The target, an archaeal SprT-like domain-containing protein, has the sequence: MEQKLQEIFNHYNKKYRLNLKLILNPFTKIGGGAYFTGMTKTITIHLQRLLTYYHNSPTFRKRIGKIDVNILPIFALLHEFKHAIERCKDADEYDYKYFSFTGNYHKNPAELEADAFARKELNKWI

The starting design, a 92-residue minibinder, has the sequence: MDEELKKDIKELKEIIKVIEKEDKKDIGGFKNLKKLEEVLKDLPKDDPDYIELVKLIKEVKKIYNKNKDKPDIKELRDIVFQIFEIVSHYRD

In silico complex, binder last:
């Protein structure tokens, strides 16, 4: 899995000229399963926490459907790449729109666009 | 959470109100501050994110207090959004 994620990361990092870093399975006591950090230009994937989130979130499972545990990290990586791509275009506008959104977290337009990108691009890697 | 950090968060709340007034837009201050308090309560004090959050809170305070009459709203907002970004990694 980790070698596959590194391959996919290198492809999109080169394609979009993002100069990102990838962190896999960080040693943290608390944290999410996958996220993009704009300050450090870093995508982070924690495989076990991502799996736990998938099992504990009926809303997430309903949106992405039944997914193989070997595919879930690829979807998550592609989702975080979309955040990075959009932020690179205009960091100030992206941050303003993202953090000023007051609705349900899963209804944030940036989250919906990241899911759509991941669903579309996932077919290239499965 | 210690009393100094509680005082710093109250000042951060006031700084966010200043930003929202000048931008004439809500930047999600209420929601994100509530989550910030939860994250700081749950994180160990030696966690890199705890340390960075405390550092960013003190930095935004320092910048605001340096020029209260004419604060650099963009500079303040950029730091506040860095705080919100770290907090966003701890969604439920």

The site includes a target loop (Lys29 to Gly32), the following strand and helix (Ala34 to Met39), a helical face bearing Asp92, Asp95, Tyr96 and Phe99, and the nearby Tyr105. The binder meets it through its fourth helix and several loops. All structures and binding outcomes are computational estimates, and none has been measured. Each trial is compared with the working design, the best so far.

In trial 1, once Q82N is in the sequence, predicted affinity is higher. Binder position 82, in helix 4, rests against target Met39 as either Gln or Asn. The shorter amide may fit better, but the contacts show no clear cause. Q82N enters the working design.

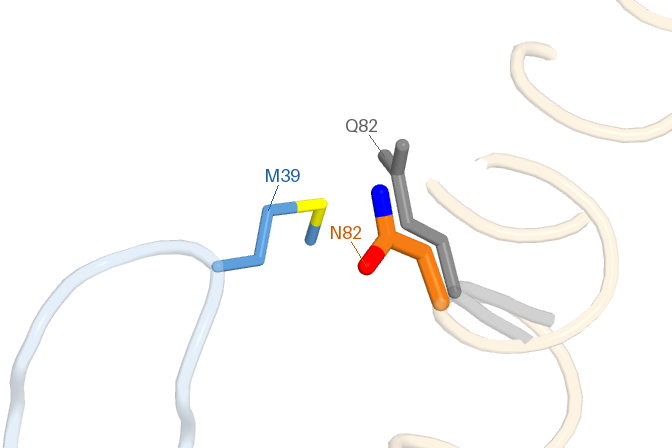
Q82N beside target Met39, with the old side chain gray, the new one orange and the target blue. Dashes in these pictures mark polar contacts in a single prediction; a bond that most other predictions lack is treated as absent in the text.

In trial 2, with N82D+E85K+Y90F introduced, predicted affinity falls sharply, and no reliable complex is modelled. In the working design, Asn82 touches target Met39, Glu85 hydrogen-bonds to the backbone of target Gly38 and Met39, and Tyr90 lies on target Ile30 and Gly31. Lysine cannot accept hydrogen bonds as a carboxylate does, a plausible cause, though the three changes cannot be separated.

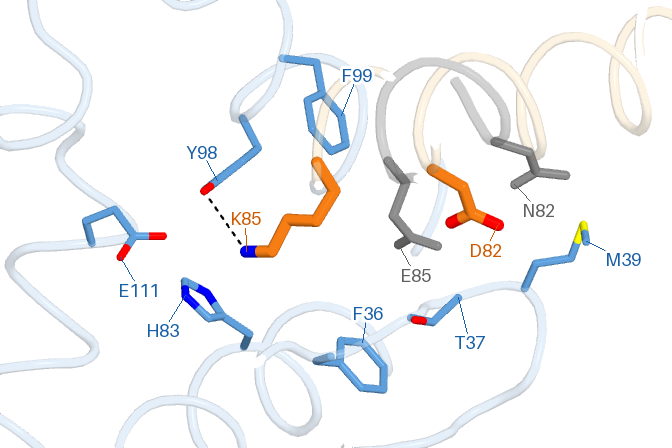
E85K and N82D with target residues including Thr37, Met39 and Phe99.

When F81Y is applied in trial 3, binding should persist about unchanged. The helix 4 ring keeps target Asp95 and Phe99 but loses Tyr96. The added hydroxyl finds no hydrogen-bond partner on the target, and Phe81 stays.

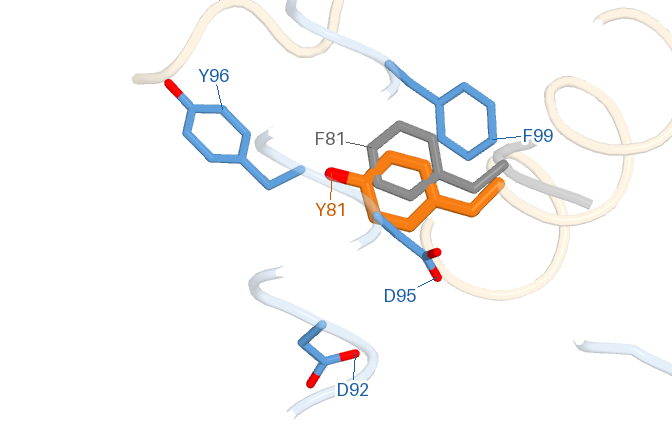
F81Y among target Asp92, Asp95, Tyr96 and Phe99.

Trial 4 evaluates I86H, and the predicted verdict is a large loss. Binder Ile86 sits against target Met39, whereas histidine leaves it and only grazes target Ile30. Binder Tyr90 and Arg91 also lose packing, despite new contacts elsewhere. A polar ring probably suits the methionine less well than an aliphatic side chain.

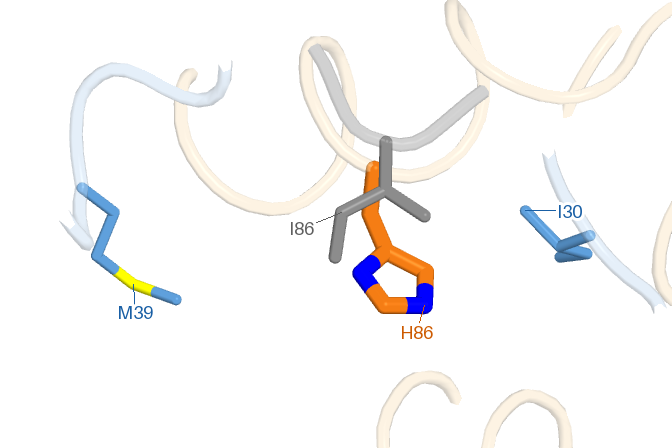
I86H with target Ile30 and Met39.

In trial 5, once R91I is in place, affinity is expected to be lower. Arg91, in the binder's terminal loop, lies against target Tyr105, while isoleucine makes no lasting contact. The short, branched side chain probably cannot reach the ring.

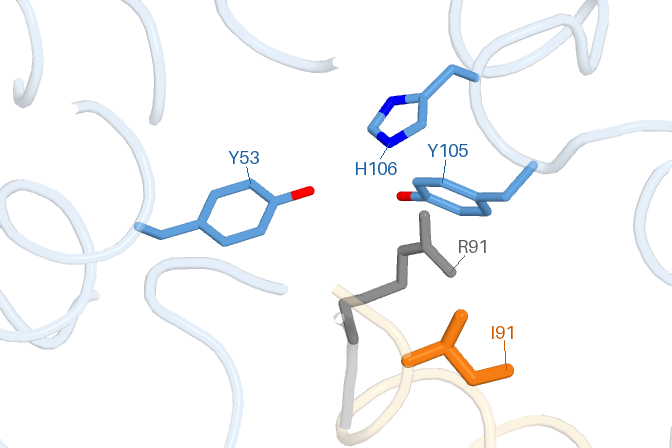
R91I with target Tyr53, Tyr105 and His106.

In trial 6, with K74Y+R77V+R91F introduced, predicted affinity drops steeply, leaving no dependable model of the complex. The changes remove binder Lys74, which forms a salt bridge with target Asp92, and the arginines lying on target Tyr96 and Tyr105. Losing three positive charges may be costly at a partly acidic site, but their individual shares are unknown.

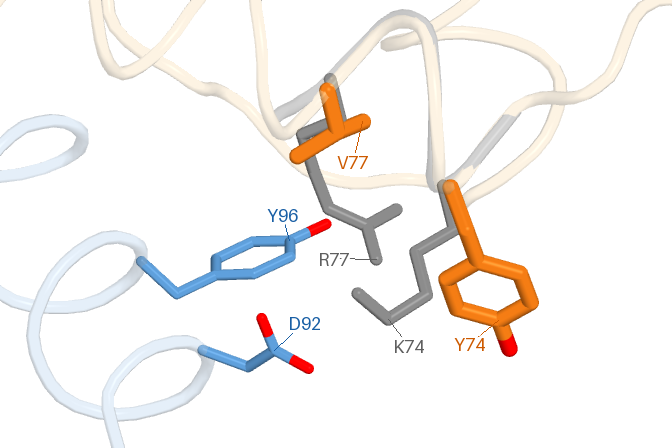
K74Y and R77V overlaid on the earlier design's pose, with target Asp92 and Tyr96.

When R77Q is applied in trial 7, binding should weaken. Arg77 extends from helix 4 onto target Tyr96, and glutamine holds no stable contact. This single change suggests that the position needs arginine's reach, its charge or both.

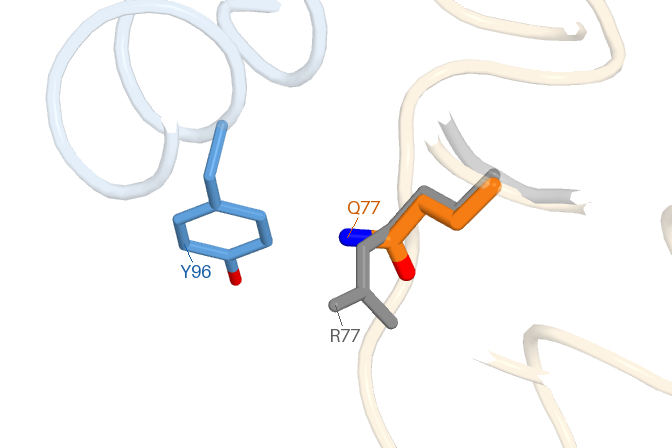
R77Q beside target Tyr96.

Trial 8 tests R77L+F81L+Y90I, with a large predicted loss and no trustworthy binding geometry. Binder Arg77 and Phe81 cover the target's Tyr96 face, and Tyr90 covers target Ile30 and Gly31. Smaller aliphatic side chains may fail to replace these flat surfaces, although no one change can be blamed.

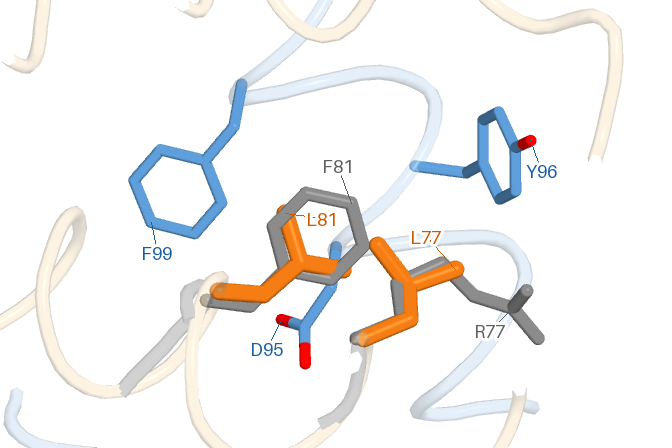
F81L and R77L superposed on the earlier design's pose, with target Asp95, Tyr96 and Phe99.

In trial 9, once K25R is in the sequence, computed affinity is higher. Lys25, in a binder loop, lies against target Tyr96. Arginine keeps that contact and adds a salt bridge to target Glu93, while binder Arg77 gains a hydrogen bond to Tyr96. The longer reach and broad guanidinium group probably let one residue serve both ring and acid. K25R is carried forward.

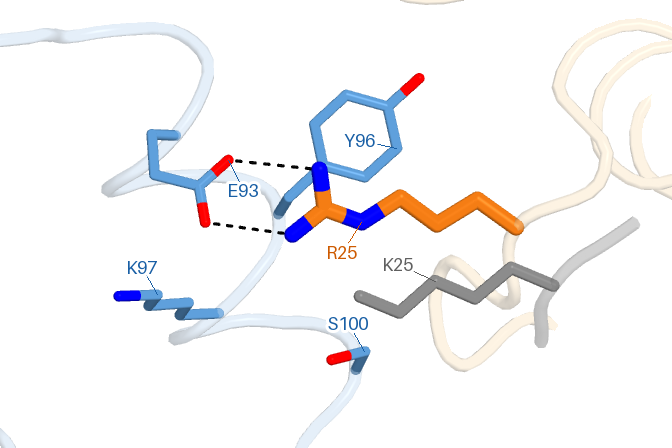
K25R with target Glu93, Tyr96, Lys97 and Ser100.

In trial 10, with K24G+I27M+E85D introduced, predicted affinity rises. In the binder loop, position 24 makes no lasting target contact either way, and Met27 touches target Tyr96 as isoleucine did. Binder Asp85 keeps the backbone hydrogen bond to target Gly38, gives up Met39 and Thr37, and picks up Phe99. These contacts do not identify the source of the gain, and all three changes join the working design.

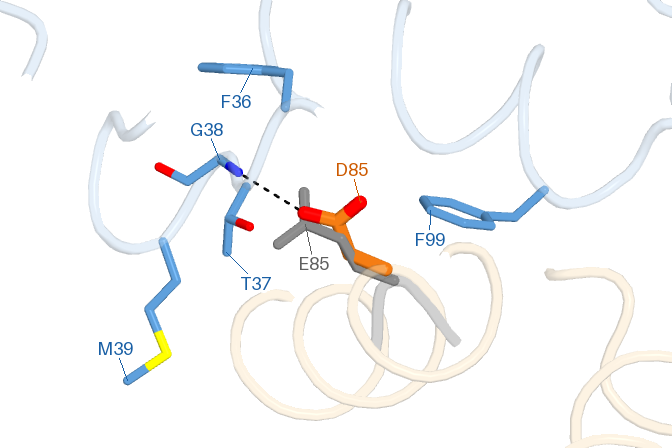
E85D with target Phe36, Thr37, Gly38, Met39 and Phe99.

When S88K is applied in trial 11, binding is expected to weaken. Ser88, in helix 4, only brushes target Phe99. Lysine lies against target Tyr98 and Phe99 and hydrogen-bonds to the Phe36 backbone, but binder His89 loses its own bond to that backbone. The new contacts may therefore displace a more useful one.

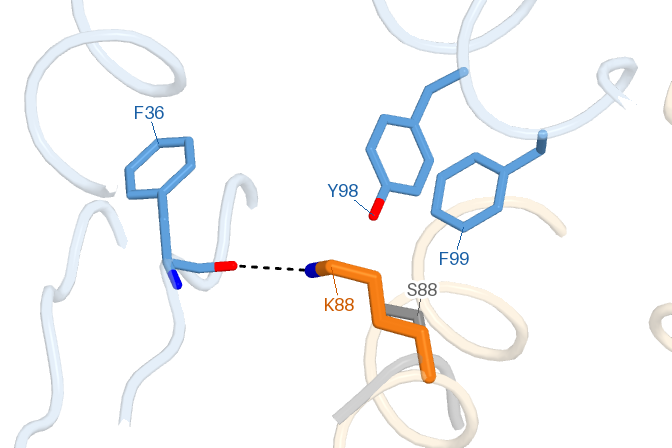
S88K with target Phe36, Tyr98 and Phe99.

Trial 12 examines D42K+E75K+D92H, and the predicted verdict is neutral. Binder position 42 still grazes target Ile30, position 75 has no stable target contact, and the binder's new His92 just reaches target Tyr53. These peripheral changes add little contact and are not kept.

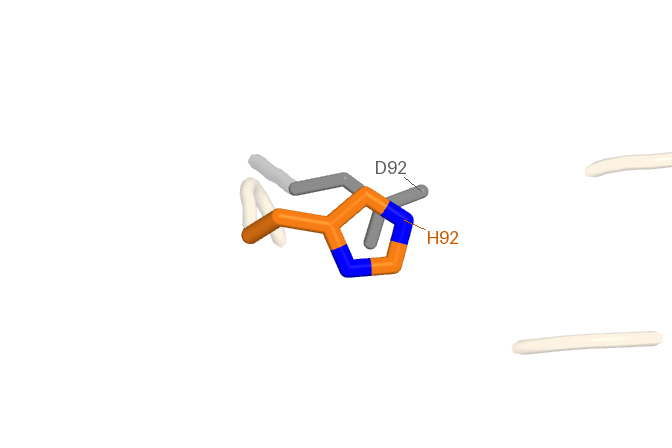
The binder's D92H, with no target residue close enough to draw.

In trial 13, once D23E+D85F+R91H is in place, predicted affinity is lower. Binder Glu23 keeps a hydrogen bond to target Tyr96 but loses the packing, and His91 preserves arginine's contacts with target Tyr105. Binder Phe85 touches a broad patch that includes target Arg87, Tyr94 and Phe99, but forfeits the Gly38 hydrogen bond. Binder His89 again loses its bond to target Phe36, along with its Thr37 contact. Added bulk may not repay lost backbone bonds, though no change is isolated here.

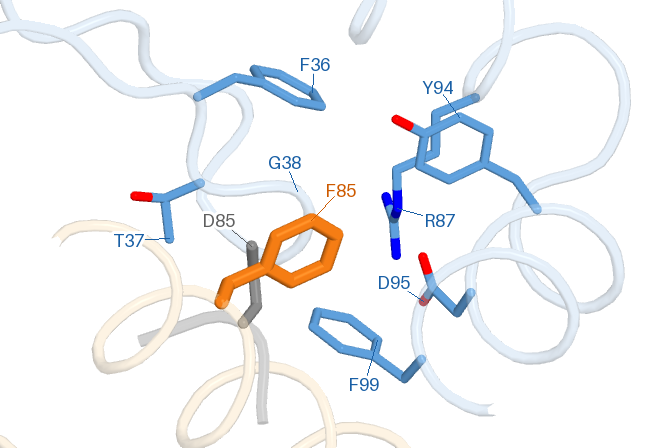
D85F with target residues including Gly38, Arg87, Tyr94, Asp95 and Phe99.

In trial 14, with D42V+P44E+R77V introduced, computed affinity falls sharply, and the binder's placement becomes uncertain. In the working design, Asp42 skims target Ile30, Pro44 touches target Lys29, and Arg77 both lies on target Tyr96 and pairs with target Asp92. Given trial 7, removing Arg77 probably contributes.

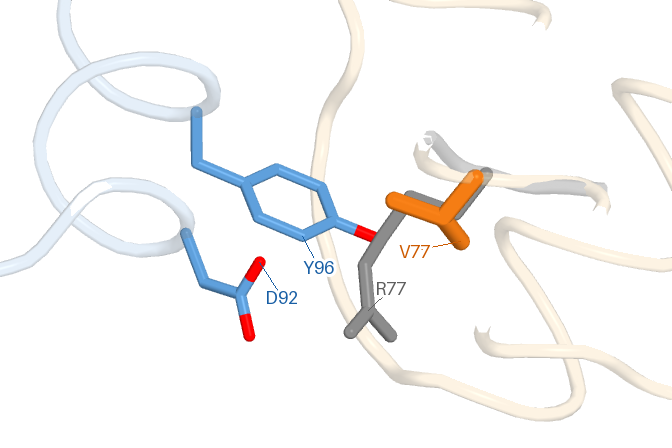
R77V laid onto the earlier design's pose, with target Asp92 and Tyr96.

When V54A is applied in trial 15, binding should stay about the same. Neither side chain at this helix 3 position holds a contact with the target, and Val54 is retained.

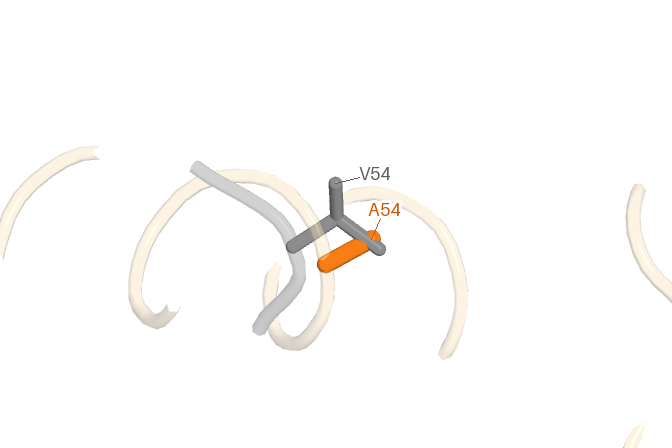
V54A, with no target residue near enough to show.

Trial 16 evaluates D42K+E52M+D92H, and the predicted verdict is a gain. In helix 3, Glu52 only skims target Met39, whereas Met52 settles against it. Binder His92 rests on target Tyr53, Lys42 still grazes target Ile30, and Asn82 gains a hydrogen bond to target Arg87. The other two changes gave no gain alongside E75K in trial 12, which points to the nonpolar methionine pairing without proving it. All three are carried forward.

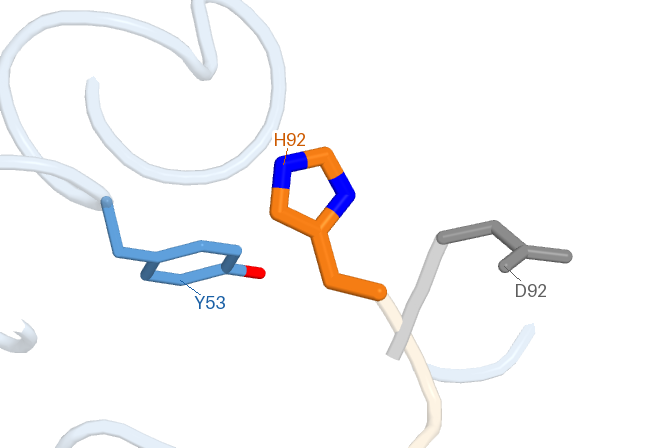
The binder's D92H beside target Tyr53.

In trial 17, once L33I+S88K+R91H is in the sequence, predicted affinity is about unchanged. Binder position 33 has no lasting target contact, and Lys88 again lies against target Tyr98 and Phe99. Binder His91 only brushes target Tyr105, while His92 gains contact with that ring and Asn82 loses its bond to target Arg87. Gains and losses may cancel, and the changes are not adopted.

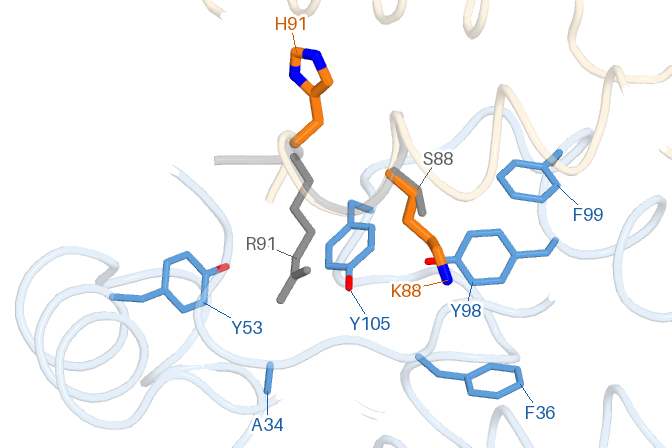
S88K and R91H with target residues including Tyr98, Phe99 and Tyr105.

In trial 18, with D26S introduced, predicted affinity falls. Asp26, in a binder loop, rests on target Ser100, whereas serine makes only glancing contact with it and with Tyr96. Binder Asn82 also loses its bond to target Arg87. The smaller side chain may seat the loop less firmly, so Asp26 stays.

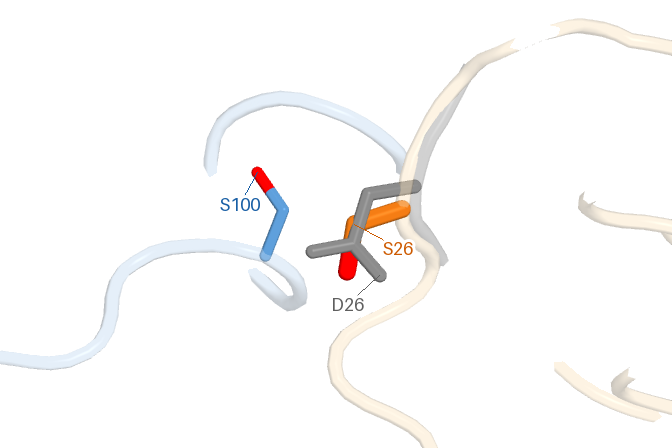
D26S beside target Ser100.

The best design overall is that of trial 16, carrying K24G+K25R+I27M+D42K+E52M+Q82N+E85D+D92H. Its interface is modelled with confidence, and it is predicted to bind far better than the starting design.

Its sequence is: MDEELKKDIKELKEIIKVIEKEDGRDMGGFKNLKKLEEVLKKLPKDDPDYIMLVKLIKEVKKIYNKNKDKPDIKELRDIVFNIFDIVSHYRH

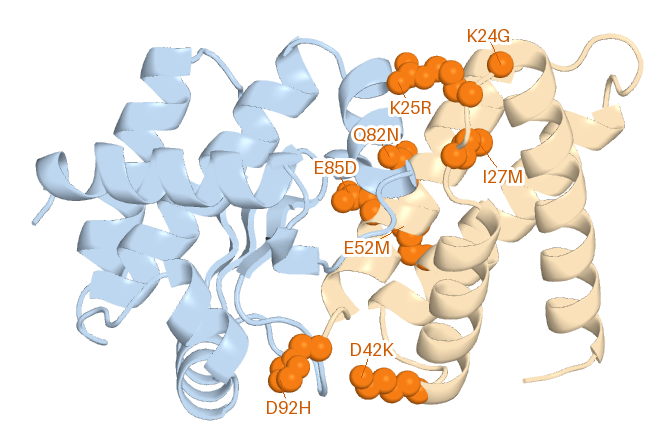
The final complex, with the target pale blue, the binder pale orange and the side chains that differ from the start as orange spheres.

The predictions favor a binder that surrounds target Tyr96 and pairs with the neighboring acids. Arginines at binder positions 25 and 77 lie on that ring while reaching target Glu93 and Asp92, respectively. Binder Asp23, Met27 and an aromatic ring at 81 complete the patch, with Phe81 and Phe84 covering target Phe99 and Asp26 meeting target Ser100. Around target Met39, the favored binder residues are the nonpolar Ile86, Leu56 and probably Met52, together with the short amide Asn82.

Along the target's backbone, the models favor a carboxylate at binder position 85 for Gly38 and an undisturbed His89 for Phe36. Beyond these, binder Tyr90 covers target Ile30 and Gly31, and Arg91 engages target Tyr105.

The predictions argue against replacing binder Arg77, placing histidine at 86, or shortening 91 to isoleucine or 26 to serine. Lysine at 88 brings no predicted benefit, and lysine or phenylalanine at 85 appears only in combinations that fare worse. Extra contacts seem least useful where they cost a hydrogen bond to the target's backbone.